Designing a nanobody against a Micrococcaceae RidA family protein

The target is a RidA family protein from Micrococcaceae: MYETSLHPYSEIRIAEGGTAYVSGVLPYKEDGSIDRDFETAPQRILDVLGQRLEGQGMSLQDVIKTTVFVTDISWRDAMNEAYLATFTSPMPTRTIVEVRALPQNSPVEIEAIAWKKENS

The starting nanobody, numbered sequentially along its chain, is: QVQLQESGGGLVQAGGSLRLSCAAAGRTSGIFIMGWFRQAPGKEREFVGTMWLEPGRIYYADSVKGRFIISRDNAKNTVYLQMNSLKPEDTAVYYCAAVDEDPRGSDSYAYWGQGTQVTVSS

Predicted structure:
């Protein structure tokens, strides 16, 4: 028997030249549940993004663009604090937008573009 | 679309060991977190540990840290729970579960096994 993908999309795709396109991640806690806490979810979702990149030999330092979806725009300041704790200059570019709903009733979702030169 | 099946439960004396297996079948590409949970009679189900399949990070509940070891066999889509230094308090039905990132209700764990009984006698 052959294995087929669970989802009709990829969690991450690496284009020729080393650009990674990362599907939106959610703020999963260590136990796999969604972190909905205003005080912890902003940092947690960045940590999840980092772990997704780590599986491809990349890190948060390779991130060049993020798009942040929140269900409450008042989270913007908490996201800013998490970004300052996580990234150094040059910061990734960012759009943050309020949406009506996210999967699993998550308060936040982040998709990203990262780049790391491929080994030759 | 994913079926999970636990095995390896049984009766063991305190201080003994058991190894549980969780076999995953079906559309398993794209699962990224596999978890172990347990439920004792009359209590809420509690977290035991998880394996984040990429990059392979493992997390444990404090009550089992140092005694339980999660590992996997990638070739067989199987995750293991090695339970050492078992205590009567570890008596429970043990469940494996898998997170589905695709939109479904509010519960991240979409797939659950039937459970396997572990009984630790004093």
């Amino acid at each position: 028997m052959y294995e087929t993908s669970l989802h009709p999309y990829s969690e991450i795709r690496i284009a020729e030249g080393g650009t990674a396109y990362v599907s939106g991640v959610l703020p999963y806690k260590e136990d796999g549940s969604i972190d909905r806490d205003f005080e912890t979810a902003p940092q947690r979702i960045l940590d999840v993004l980092g772990q997704r990149l780590e599986g491809q030999g990349m890190s948060l330092q390779d991130v060049i663009k993020t798009t942040v979806f929140v269900t409450d725009i008042s989270w913007r300041d908490a996201m800013n604090e998490a970004y300052l704790a996580t990234f150094t200059s040059p910061m990734p570019t960012r759009t943050i937008v309020e949406v009506r709903a996210l999967p699993q009733n998550s308060p936040v979702e982040i998709e990203a573009i990262a780049w790391k030169k491929e080994n030759s | 679309q994913v079926q999970l099946q636990e095995s390896g439960g049984g009766l063991v004396q305190a201080g003994g060991s058991l190894r549980l297996s969780c076999a995953a079948a079906g559309r398993t590409s794209g699962i990224f977190i596999m978890g172990w949970f347990r439920q004792a009679p009359g209590k809420e189900r509690e977290f035991v540990g998880t394996m984040w399949l990429e990059p392979g990070r493992i997390y444990y509940a404090d009550s089992v840290k140092g005694r339980f070891i999660i590992s996997r066999d990638n070739a067989k889509n199987t995750v293991y729970l090695q339970m050492n230094s078992l205590k009567p308090e570890d008596t429970a039905v043990y469940y494996c579960a898998a997170v589905d990132e695709d939109p479904r209700g509010s519960d991240s764990y979409a797939y659950w096994g039937q459970g396997t009984q572990v009984t630790v006698s004093s």

All structures and binding outcomes here are computational predictions, and none has been measured.

1. How do T50Q and E101D together change binding relative to the starting nanobody? They are predicted to erode it severely, leaving no reliable pose. In CDR2, the binder's T50 hydrogen-bonds to the backbone of target E30 and rests against target D31, a fit that a longer glutamine may spoil. In CDR3, E101 touches target Y28 and forms a salt bridge with target R52, but also lies near the like-charged target E11. Aspartate keeps that charge with less reach. Either substitution could be responsible.

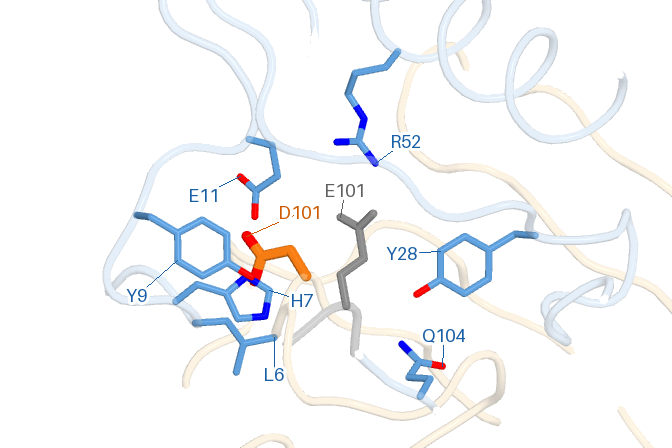
E101D is laid onto the earlier design's pose near target E11, Y28 and R52, with the old side chain gray, the new one orange and target residues blue. Throughout, dashed lines are the polar contacts of just the one model drawn; the discussion ignores those that don't recur across predictions.

2. True or false: S29N with Y109W would favor binding over the running best? False; the pair is predicted to disfavor it strongly, and no dependable complex emerges. S29 in CDR1 lies against target S5 and makes a backbone hydrogen bond with target L6. Y109 in CDR3 covers target D31 and G32 and hydrogen-bonds to the D31 backbone. Tryptophan is bulkier and lacks tyrosine's hydroxyl, so it may suit this loop poorly, though the asparagine could also contribute.

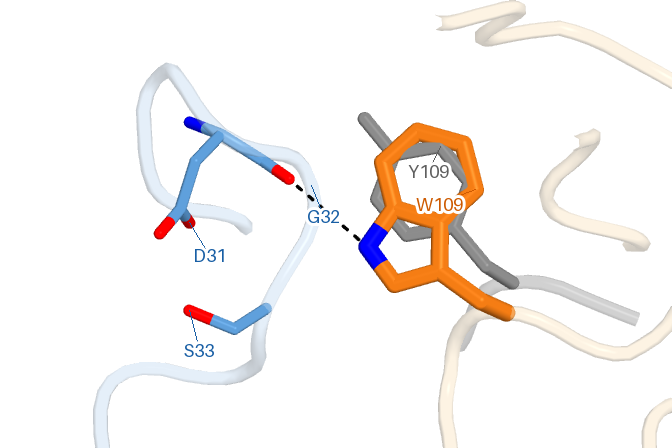
Y109W is shown with target D31, G32 and S33.

3. What is the call on V99F with D107M: keep, cut or indifferent? Cut; predicted binding worsens greatly, with no convincing placement on the target. Both positions are in CDR3, where V99 sits against target Y28 and D107 only grazes target Q104. A phenyl ring may be too large for the space beside Y28, but the loss of the aspartate could also affect the loop's shape.

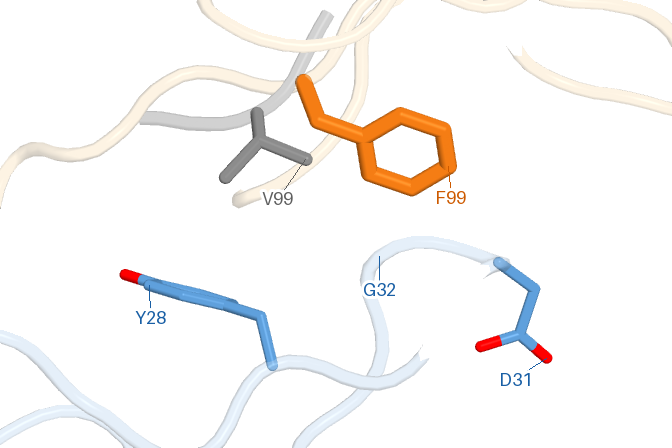
V99F is shown with target Y28, D31 and G32.

4. Would the D102G variant be preferred over the running best for engaging the target? No; the two are predicted to bind about equally. The CDR3 aspartate only brushes target H7 and Y9, and the glycine has a similarly faint contact with target Q104. This side chain seems to contribute little, and the starting design remains the running best.

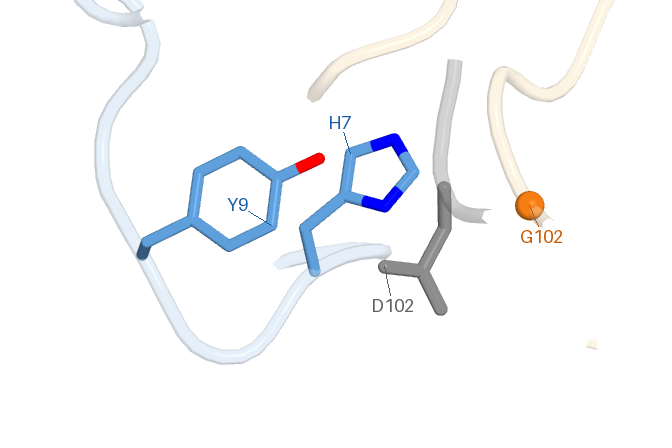
D102G is shown with target H7 and Y9.

5. How does F32I with V99T rate as a modification? Very harmful, most likely: predicted binding falls sharply and the model cannot settle on a pose. F32 in CDR1 and V99 in CDR3 both press against target Y28. Isoleucine removes an aromatic partner for that ring, while threonine replaces a methyl group with a polar hydroxyl. Weaker hydrophobic contact around Y28 is a plausible cause, though the two effects cannot be separated.

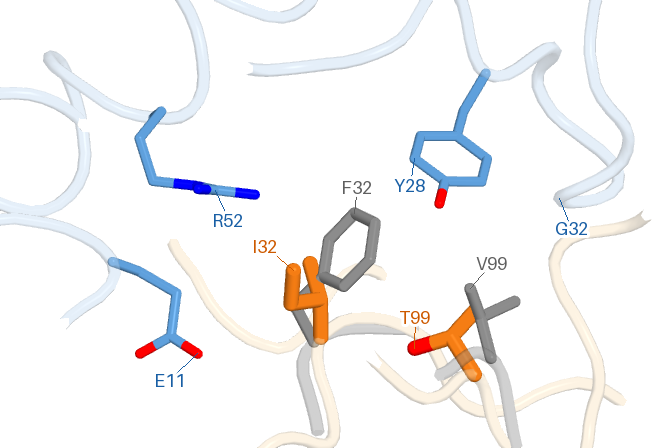
F32I and V99T are laid onto the earlier design's pose near target E11, Y28, G32 and R52.

6. What do T50D and P103W do to binding? They are expected to weaken it greatly, and the variant has no trustworthy pose. Aspartate at binder position 50 would put a negative charge beside target E30 and D31, where threonine offers a small, neutral hydrogen-bonding group. P103 in CDR3 has no lasting target contact, but exchanging it for a large tryptophan could reshape the loop. This is another failed pair involving T50, which suggests, without proving, that threonine fits there closely.

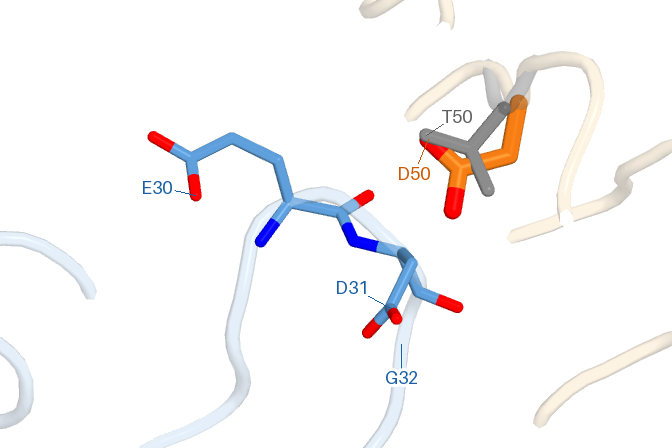
T50D is laid onto the earlier design's pose near target E30, D31 and G32.

7. Is it true that E54T with Y59L would favor binding? No, the pair is predicted to disfavor it heavily, with no credible complex. In CDR2, the binder's E54 only skims target Q51 and G55, whereas Y59 leans on target E30 and hydrogen-bonds to Q51. Leucine has neither tyrosine's flat ring nor its hydroxyl. That makes Y59L the more obvious suspect, although E54T is not cleared.

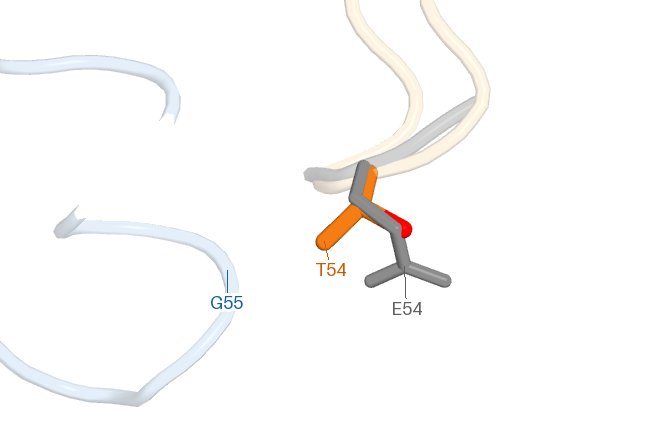
E54T is laid onto the earlier design's pose near target G55.

8. Keep, cut or indifferent on P103S? Keep; predicted binding improves, and this variant becomes the running best. The proline has no steady contact, whereas the serine settles against target Q104. Nearby, binder D102 gains contact with target Y9, while binder S108 loses its backbone hydrogen bond to Q104. Releasing proline's backbone constraint may let CDR3 fit the target more closely.

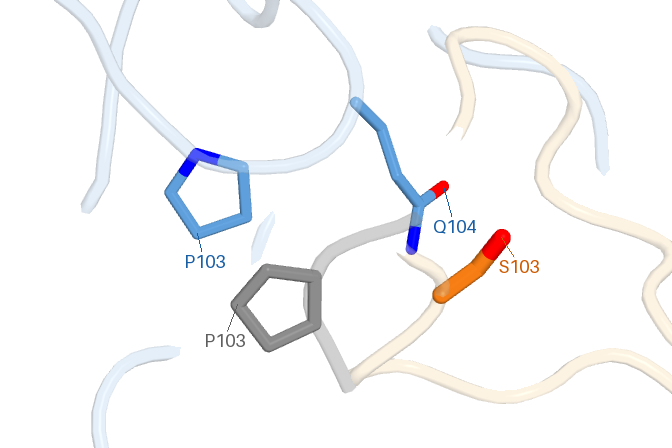
The binder's P103S is shown with the target's own P103 and Q104.

9. Would a variant with D102Y and Y111K be preferred over the running best? No, the running best is predicted to bind far better. D102 now lies against target H7 and Y9, and the tyrosine touches target P8 instead. At the end of CDR3, Y111 contacts target L6, but the lysine finds no steady partner. Binder S108 also loses contact with target Y28. The bulky tyrosine may displace the loop, or the lost hydrophobic contact with L6 may be the larger cost.

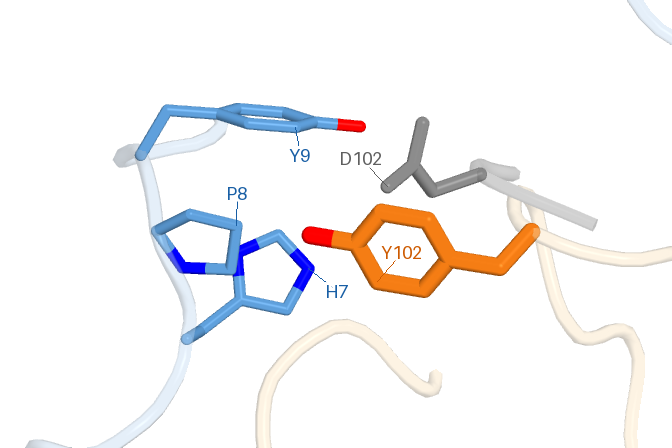
D102Y is shown with target H7, P8 and Y9.

10. How should E54M with D100P be rated? Most likely very harmful to predicted binding. In CDR3, D100 hydrogen-bonds to target H7 and, through its backbone, to target Q104. Proline lacks both the carboxylate and a backbone NH, and only grazes Q104. Methionine at binder position 54 touches target E11, away from the glutamate's faint contacts with Q51 and G55, which suggests a shifted pose. Binder W52 loses target Q51, binder P55 loses target E54, and binder E101 loses its salt bridge to target R52. New contacts from E101 to target Y9 and from S108 to Q104 evidently do not compensate.

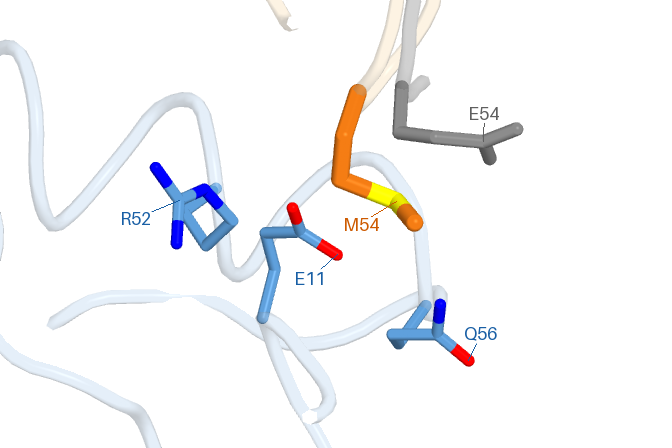
E54M is shown with target E11, R52 and Q56, with the old binder laid onto the new pose.

11. How does Y59K change binding? It is predicted to erode it drastically, leaving the nanobody without a reliable pose. In the running best, Y59 rests against target E30. Lysine might seem a natural partner for that glutamate, but a flexible, charged chain cannot offer the same broad surface. Since this substitution is tested alone, it points to the tyrosine itself as important, consistent with the earlier Y59L pair.

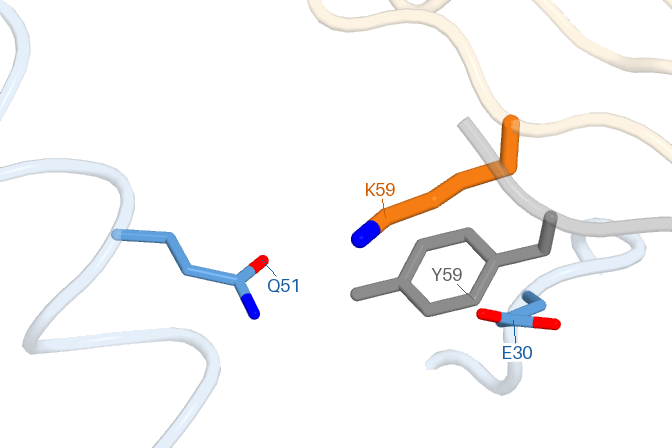
Y59K is shown with target E30 and Q51.

12. True or false: V99I with E101G would favor binding? True, by prediction, and both substitutions enter the running best. Isoleucine preserves valine's contact with target Y28 and also reaches target G32. Glycine gives up E101's salt bridge with target R52 and only brushes target Y9, Y28 and Q104, but it removes the negative charge near target E11. Binder F32 now touches E11, D100 lies against target H7 and S108 against target I34, while D102 loses target Y9. Better hydrophobic filling and reduced repulsion may both help, and neither substitution can take sole credit.

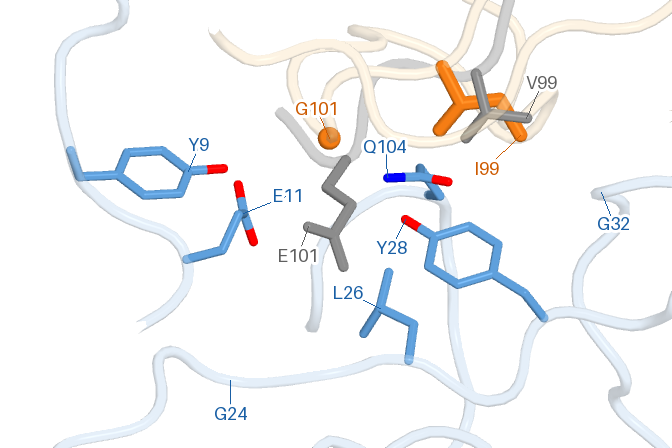
E101G and V99I are shown with target Y9, E11, Y28, G32 and Q104.

13. What is the verdict on P55N with D102G: keep, cut or indifferent? Keep; modelled binding improves, making this the new running best. P55 in CDR2 simply lies against target Q51 and E54, whereas asparagine's amide can hydrogen-bond to these polar helix residues and is modelled bonding to both. The binder's own E54 gains a salt bridge with target R52, and binder G101 gains a backbone hydrogen bond to target Q104. Position 102 has no steady contact before or after. The contacts and the earlier neutral D102G result point toward P55N, although glycine could help in this altered loop.

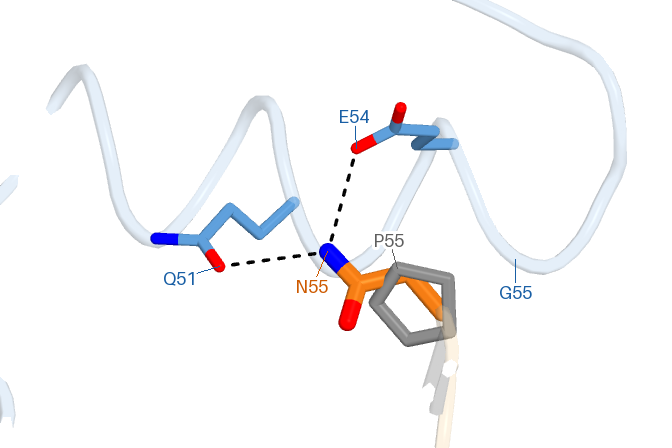
P55N is shown with target Q51, E54 and G55.

14. Would the G30S and Y109T variant engage the target better than the running best? No, it is expected to bind far worse, and its placement is uncertain. G30 in CDR1 has only slight contact with target H7 and E11, though serine could restrict its backbone. Threonine is much shorter than Y109 and probably cannot both cover target D31 and G32 and reach the D31 backbone. Larger and smaller replacements for this tyrosine have now fared poorly, each alongside another substitution.

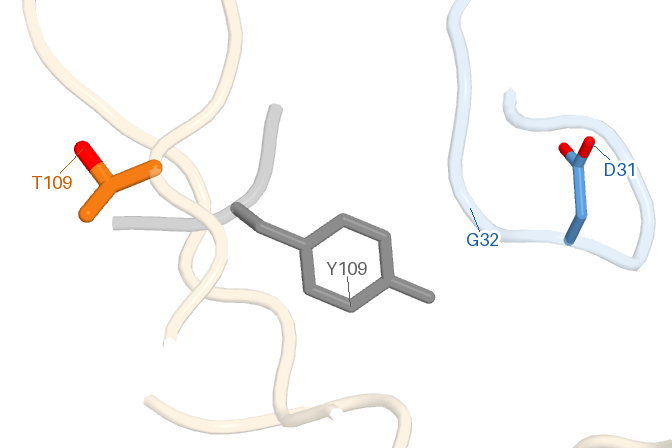
Y109T is shown with target D31 and G32.

15. How do R57D and S108L rate as a modification? Very harmful to predicted binding, most likely, as no convincing complex results. R57 in CDR2 forms a salt bridge with target E54, and aspartate would replace that attraction with like charges. S108 in CDR3 nestles against target Y28 and I34 and hydrogen-bonds to the backbone of target G32. Leucine lacks a hydroxyl and may crowd that space. Either could explain the loss.

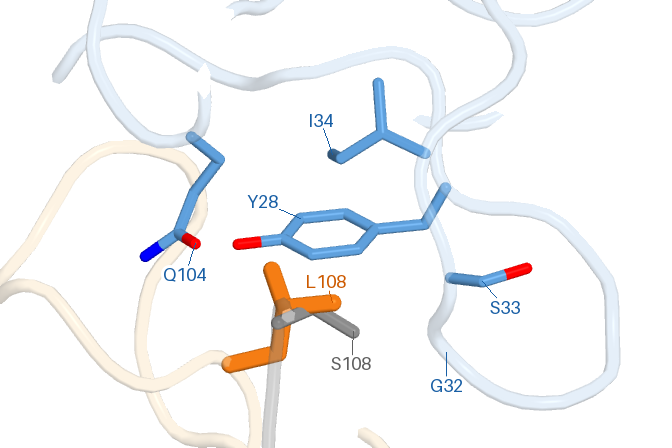
S108L is shown with target Y28, G32, S33, I34 and Q104.

The best design overall carries P55N, V99I, E101G, D102G and P103S, and is predicted to bind far better than the start, with a confidently modelled interface: QVQLQESGGGLVQAGGSLRLSCAAAGRTSGIFIMGWFRQAPGKEREFVGTMWLENGRIYYADSVKGRFIISRDNAKNTVYLQMNSLKPEDTAVYYCAAIDGGSRGSDSYAYWGQGTQVTVSS

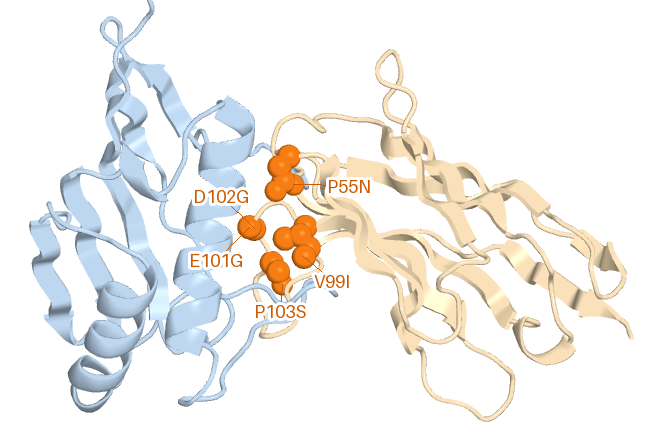
The whole final complex shows the target in pale blue and the binder in pale orange, with side chains that differ from the start as orange spheres.

The predictions favor a binder that surrounds target Y28 with aromatic and aliphatic side chains at F32, I33, W52 and I99, plus a small serine at 108. Along the target loop from E30 to G32, they favor the binder's T50, W52, S108 and Y109, which hydrogen-bond to the target backbone, supported by the rings of F47 and Y59. Against the target helix, they favor polar partners: binder N55 for Q51 and E54, binder R57 for E54, and binder E54 for R52. In CDR3, they favor retaining D100 beside target H7, followed by small, flexible residues at 101 to 103 near target Q104.

The predictions argue against lysine in place of binder Y59. More tentatively, since the evidence comes from paired substitutions, they disfavor replacing T50 or Y109, putting a polar group or a ring at 99, adding bulk at 102, 103 or 108, introducing proline at 100, and placing negative charge beside target E11, E30, D31 or E54.